Researcher: The target is a rod shape-determining protein from Chitinophagaceae: MFKLKSIYIKIKRNHVEVTDLNTGETVTQQAIRPFSSVRNVVSSFNPANETIQSALEKLGLKGRSFLSKMNILIQQLEGLEGGLSDIEKRALRDLAEMAGANKVFILEQTEPLSAEVALAYLKEM

The starting minibinder is: SEEARREAEAELEEAERVLGGRVPPALLEEFKELVREKYGTKDNGVKLRANRKIRRAVERIEEELAQ

Predicted structure:
Amino acid sequence: MFKLKSIYIKIKRNHVEVTDLNTGETVTQQAIRPFSSVRNVVSSFNPANETIQSALEKLGLKGRSFLSKMNILIQQLEGLEGGLSDIEKRALRDLAEMAGANKVFILEQTEPLSAEVALAYLKEM
Amino acid sequence: SEEARREAEAELEEAERVLGGRVPPALLEEFKELVREKYGTKDNGVKLRANRKIRRAVERIEEELAQ
Repeated sequence: MFKLKSIYIKIKRNHVEVTDLNTGETVTQQAIRPFSSVRNVVSSFNPANETIQSALEKLGLKGRSFLSKMNILIQQLEGLEGGLSDIEKRALRDLAEMAGANKVFILEQTEPLSAEVALAYLKEM
Repeated sequence: SEEARREAEAELEEAERVLGGRVPPALLEEFKELVREKYGTKDNGVKLRANRKIRRAVERIEEELAQ
């Protein structure tokens, strides 16, 4: 049986934080190419993906076996007045899938979760 | 790109090493073609669709390995 990785991605304007919930290791990554606009936290897909991929590399999570499983909890920390639109949710799901997710959970709240709570959330999947 | 080519080659080599002789050859070749498609494009839509097909192929691979 191949090991499951549980990953928690937090996105705010031009900034991501990625936590490997299995080890507790966290990497923060400032965007080199901006991905946010005044209206949208994820406005440019490629630069947002670049930022997440850089954080994953620093966590040693790139180049994993194709048989390895990854569940991703993804959360936008800003710009949630009135909730996330379908387009915003689609962008977050696509970013998580590009990151390697087998299953994606979108957390629609401003308050971040502790690593322990986030891990428990993903285990109920 | 140079990095994409290296990543694709590594994944194809691992697939043959891990799966050769353990799954139907047609399934292994299907998986390899999807990996080539994923790394052979700059289009995010194509990459995402290829990734989804790869995940489905991996599920089928896991079913074969569980037999």

Modeller: Every structure and outcome here is a computed prediction, with no lab measurement behind it.

Researcher: In the first trial, are the binder edits F31K and N44D a gain or a loss for binding?

Modeller: A predicted loss. In helix 3, Asp44 gives up asparagine's hydrogen bond to target Asn46 and its contact with Phe45, touching Met98 instead. In helix 2, Lys31 keeps phenylalanine's contact with target Phe66 and adds a backbone hydrogen bond, but the pose shifts. Either edit could be responsible.

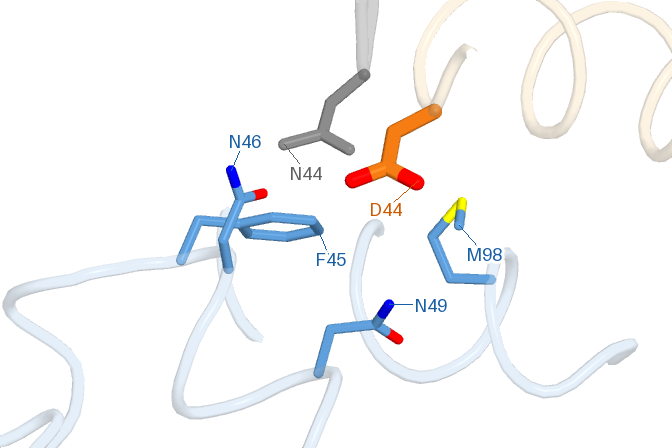
N44D near target Phe45, Asn46 and Met98, with the old side chain gray, the new one orange and target residues blue. In every panel, a dashed line is a polar contact in that particular model; a bond that most other predictions lack is treated as absent in the text.

Researcher: Do E11Y and R52N strengthen or weaken binding?

Modeller: They are predicted to weaken it greatly, leaving no reliable pose. Glu11 in helix 1 only grazes target Phe66, but Arg52 in helix 3 forms salt bridges with target Asp94 and Glu97. Neutral asparagine cannot replace those, which may be the cost.

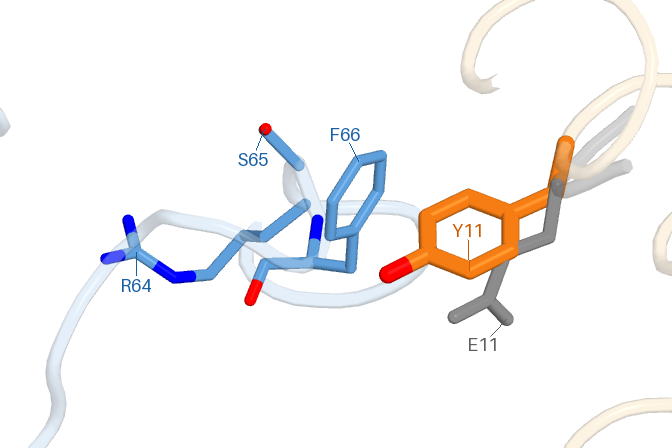
E11Y laid onto the earlier pose, beside target Arg64, Ser65 and Phe66.

Researcher: Does binding get worse or better with E14K and A15W?

Modeller: Much worse, most likely, with no dependable placement. In helix 1, Glu14 hydrogen-bonds to target Ser65, and both original residues touch Phe66. Reversing a charge and adding a bulky ring may disrupt that fit.

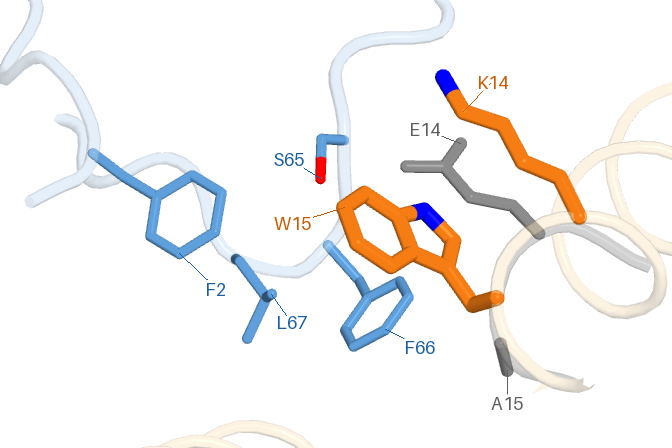
E14K and A15W laid onto the earlier pose, near target Ser65, Phe66 and Leu67.

Researcher: Is binding worse or better with V18E and K38Y?

Modeller: Better, by prediction, so both enter the running best. In helix 1, Val18 hardly reaches target Leu67, while the longer glutamate lies against it and Met1. In helix 2, Lys38 has no stable partner, while tyrosine meets target Phe66, plausibly a good aromatic match. The pose also shifts, and binder Glu11 gains a hydrogen bond to Phe66's backbone.

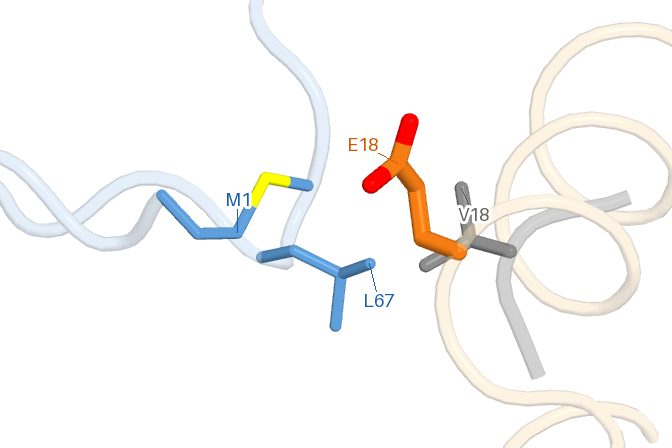
V18E beside target Met1 and Leu67.

Researcher: What's the binding outcome of A15S and V58A?

Modeller: A predicted reduction. Position 15 skims target Leu67 either way. Val58 in helix 3 rests against target Phe2, which alanine scarcely reaches, so lost nonpolar contact may contribute.

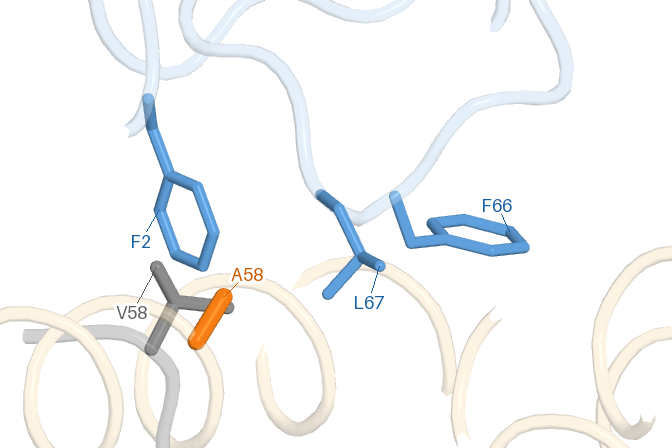
V58A near target Phe2, Phe66 and Leu67.

Researcher: Does binding survive L19E and F31W intact?

Modeller: No, it is expected to weaken sharply. In helix 1, Glu19 trades leucine's contact with target Leu67 for Met1, bringing charge to a greasy patch. Trp31 keeps target Phe66 and Leu67 and hydrogen-bonds to Phe66's backbone, but binder Glu11 loses its own bond there.

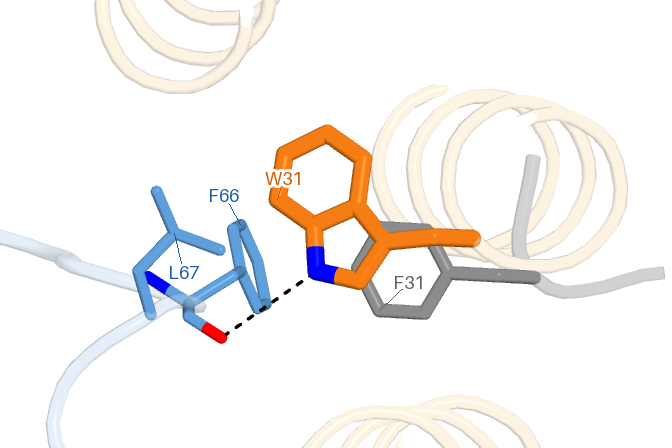
F31W beside target Phe66 and Leu67.

Researcher: Are Y39A and R55Q a gain or a loss?

Modeller: Seemingly a loss. Alanine removes a helix 2 ring from target Phe66. In helix 3, Arg55 hydrogen-bonds to the backbones of target Phe66 and Gly100, whereas the shorter glutamine keeps only a contact with Asn102. Both edits strip away interactions.

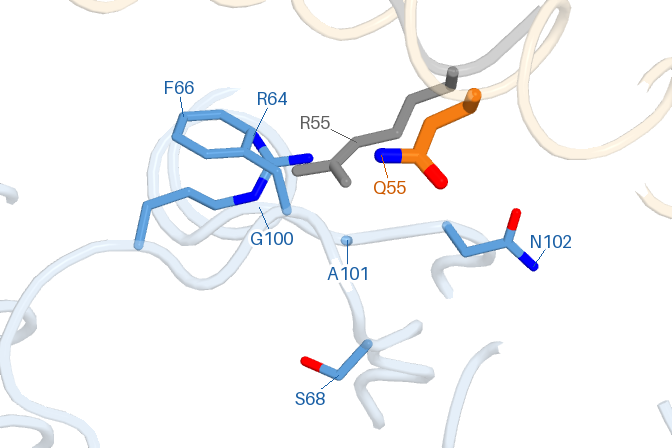
R55Q near target Phe66, Gly100 and Asn102.

Researcher: Do A15N and R55L strengthen or weaken binding?

Modeller: They are predicted to weaken it. Asn15, like alanine, just brushes target Leu67. Leu55 touches target Asn102, but its side chain cannot donate hydrogen bonds, again suggesting that arginine's backbone bonds matter.

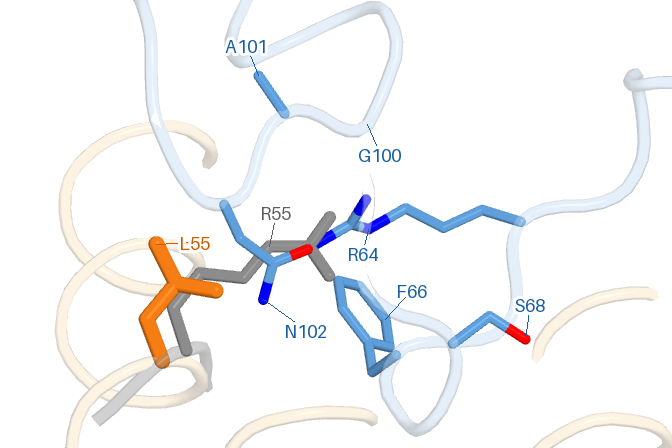
R55L near target Phe66, Gly100 and Asn102.

Researcher: Does binding get worse or better with K47E and L65I?

Modeller: Worse, most likely. In helix 3, position 47 keeps touching target Met98, while binder position 65 moves from target Phe2 to Met1. Glutamate may suit the nearby acidic target residues poorly, but the contacts don't settle it.

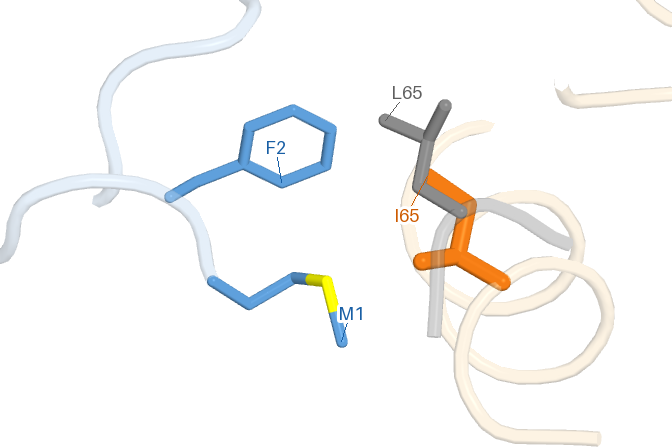
L65I beside target Met1 and Phe2.

Researcher: Is binding worse or better with L48K and V58L?

Modeller: Worse, as modelled, despite new contacts. In helix 3, Lys48 keeps leucine's contacts with target Asp94 and Met98 and adds a salt bridge to Asp94. Leu58 reaches target Phe66 as well as Phe2. However, binder Leu19 loses target Leu67, and binder Asn44 loses Phe45. An extra salt bridge guarantees nothing.

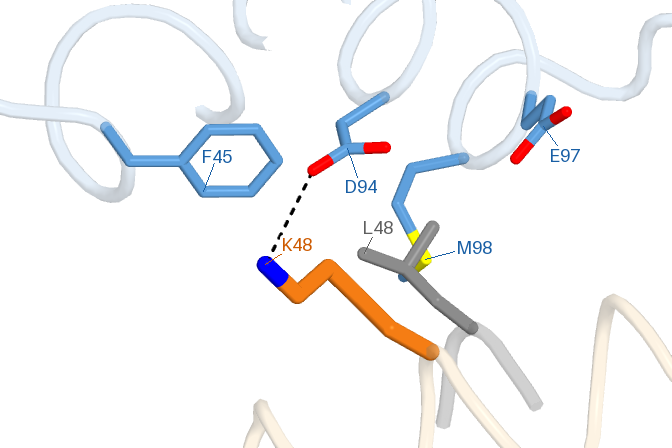
L48K near target Asp94, Glu97 and Met98.

Researcher: What's the outcome of Y38L and E62V?

Modeller: A large predicted reduction. Leu38 still meets target Phe66, though without a ring. Val62 in helix 3 still touches target Phe2 and Lys69, but cannot form glutamate's salt bridge to that lysine. Binder Glu11 also loses its backbone bond, and Arg52 its bridge to target Asp94.

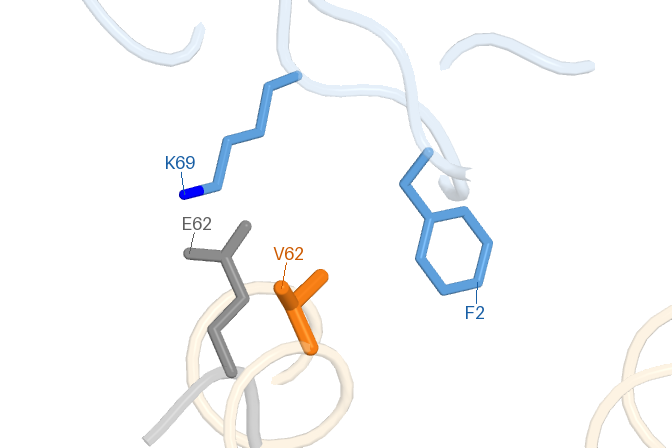
E62V beside target Phe2 and Lys69.

Researcher: Does binding survive F31Y and Y38K intact?

Modeller: No, it is predicted to fall steeply, and the pose becomes uncertain. Both original rings lie against target Phe66. Position 31 stays aromatic, so I suspect the return to lysine, which made no lasting contact in the starting design.

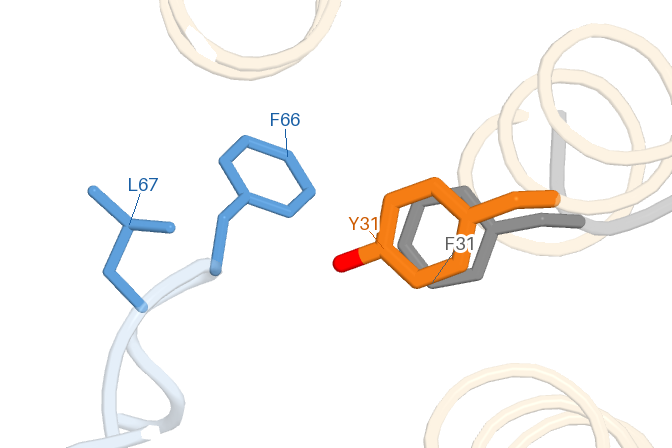
F31Y beside target Phe66 and Leu67.

Researcher: Are F31Y and N51Y a gain or a loss?

Modeller: Seemingly a gain, and both join the running best. Tyr31 retains target Phe66 and Leu67. In helix 3, Asn51 has one hydrogen bond, to target Glu97's backbone. Tyrosine instead lies against Phe66, Glu97 and Gly100 and bonds to the backbones of Gly100 and Ala101. A ring with a polar tip seems suited here, though neither edit is tested alone.

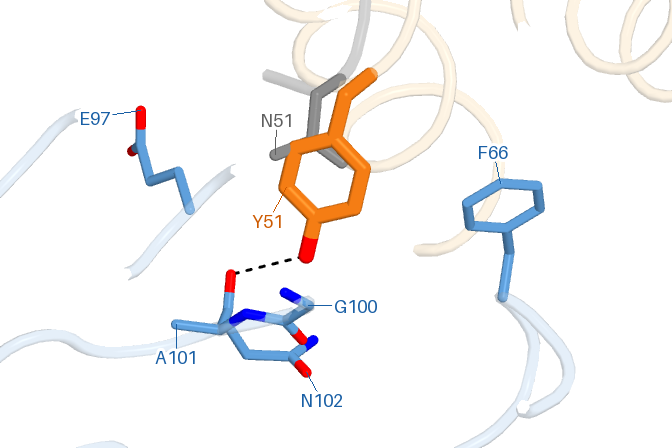
N51Y among target Phe66, Glu97, Gly100 and Ala101.

Researcher: Do Y38V and R55I strengthen or weaken binding?

Modeller: They are predicted to weaken it greatly. Val38 offers target Phe66 a smaller surface than tyrosine does. Ile55 keeps target Asn102 but forfeits arginine's bond to Phe66's backbone, and binder Tyr51 loses its bond to Ala101.

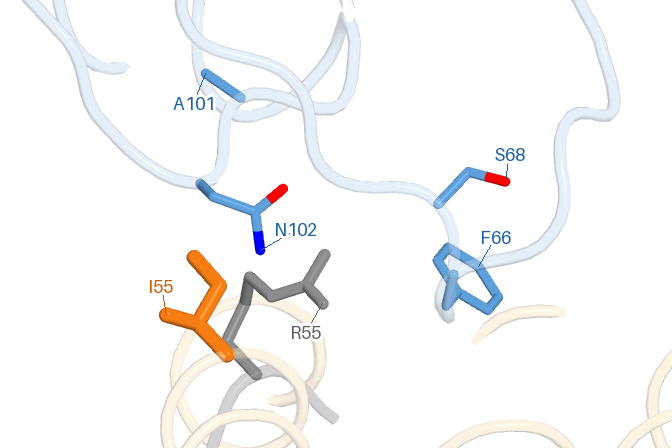
R55I near target Phe66, Ala101 and Asn102.

Researcher: Does binding get worse or better with Y31W and V58M?

Modeller: Worse, most likely. Trp31 keeps the same target partners, and Met58 reaches target Phe2 and Leu67, where valine makes only glancing contacts. But binder Leu19 loses Leu67 and Arg55 loses its backbone bond, so the added bulk may displace neighbours.

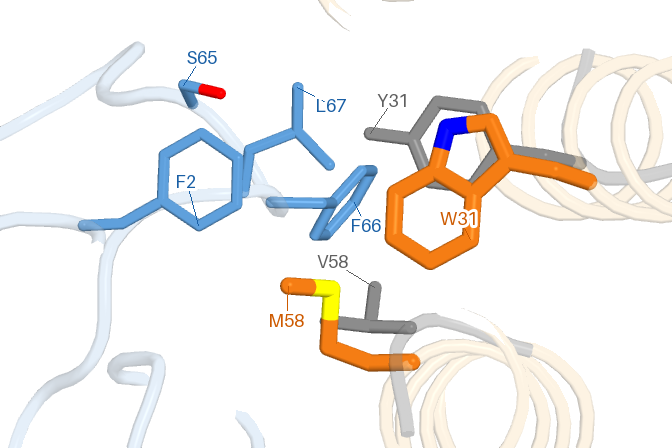
Y31W and V58M near target Phe2, Phe66 and Leu67.

Researcher: Is binding worse or better with E14Y and L19F?

Modeller: Worse, by prediction. Glu14 now only grazes target Ser65, whereas Tyr14 meets Leu67. Phe19 keeps leucine's contact with Leu67, while binder Tyr31 loses its own. Two new rings may crowd that spot.

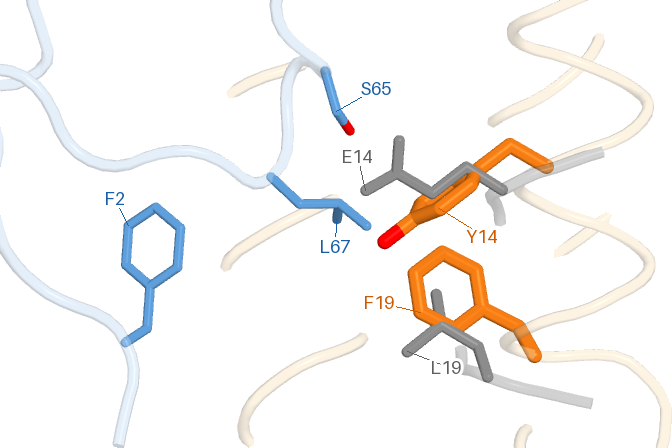
E14Y and L19F near target Phe2, Ser65 and Leu67.

Researcher: What's the outcome of L19R and L48A?

Modeller: A large predicted reduction, with no trustworthy pose. Leu19 sits against target Leu67, and Leu48 against Asp94, Glu97 and Met98. Charging one and shortening the other plausibly undermines two separate patches.

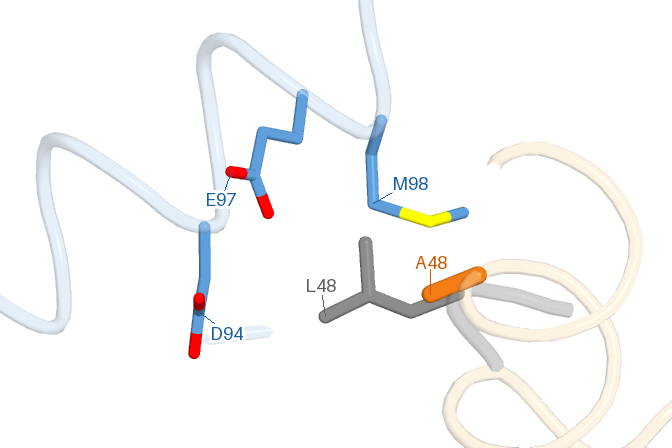
L48A beside target Asp94, Glu97 and Met98.

Researcher: Does binding survive E14L and V58L intact?

Modeller: Yes, and it is predicted to improve greatly, so both are kept. Leu14 replaces a marginal contact with packing against target Phe2 and Leu67, while Leu58 reaches Phe66 more fully than valine. Binder Arg55 gains a hydrogen bond to target Asn102, though Leu19 and Tyr31 lose their contacts. Leucines seem to fit this nonpolar surface, but V58L also appears in a losing pair, so its value may depend on context.

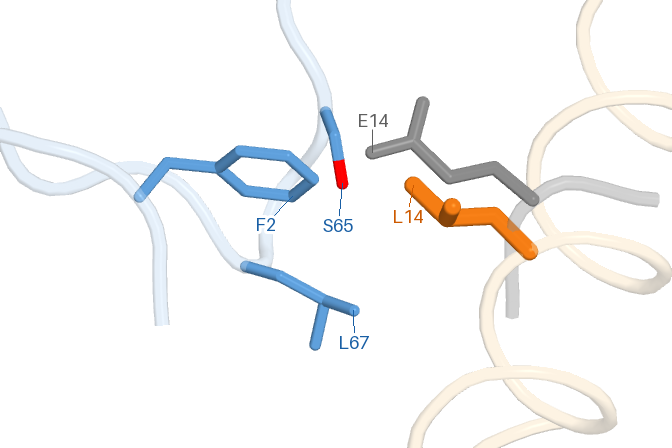
E14L near target Phe2, Ser65 and Leu67.

Researcher: Which design is best overall?

Modeller: That one, with a confidently modelled interface and far better predicted binding than the start. It carries E14L, V18E, F31Y, K38Y, N51Y and V58L: SEEARREAEAELELAERELGGRVPPALLEEYKELVREYYGTKDNGVKLRAYRKIRRALERIEEELAQ

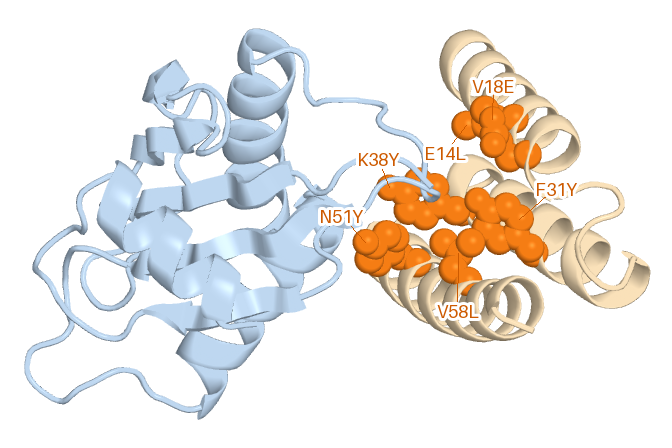
The final complex, with the target pale blue, the binder pale orange and changed side chains as orange spheres.

Researcher: What does this target want from a binder?

Modeller: The predictions favor enclosing target Phe66 with binder tyrosines at 38, 39 and 51, plus Val35, Ile54 and Leu58, while Leu14 covers target Phe2 and Leu67 and Glu18 lies along Leu67. Binder Lys47 and Leu48 rest on target Met98.

They also favor polar anchors: binder Glu11 and Arg55 bonding to Phe66's backbone, Asn44 to target Asn46, Arg52 pairing with target Asp94 and Glu97, and Glu62 with target Lys69.

Designs fare worse when they replace Tyr38, Leu48 or Arg55, neutralize 52 or 62, put charge at 19, or put tryptophan at 31. Since every edit comes paired, those are tendencies to avoid rather than isolated effects.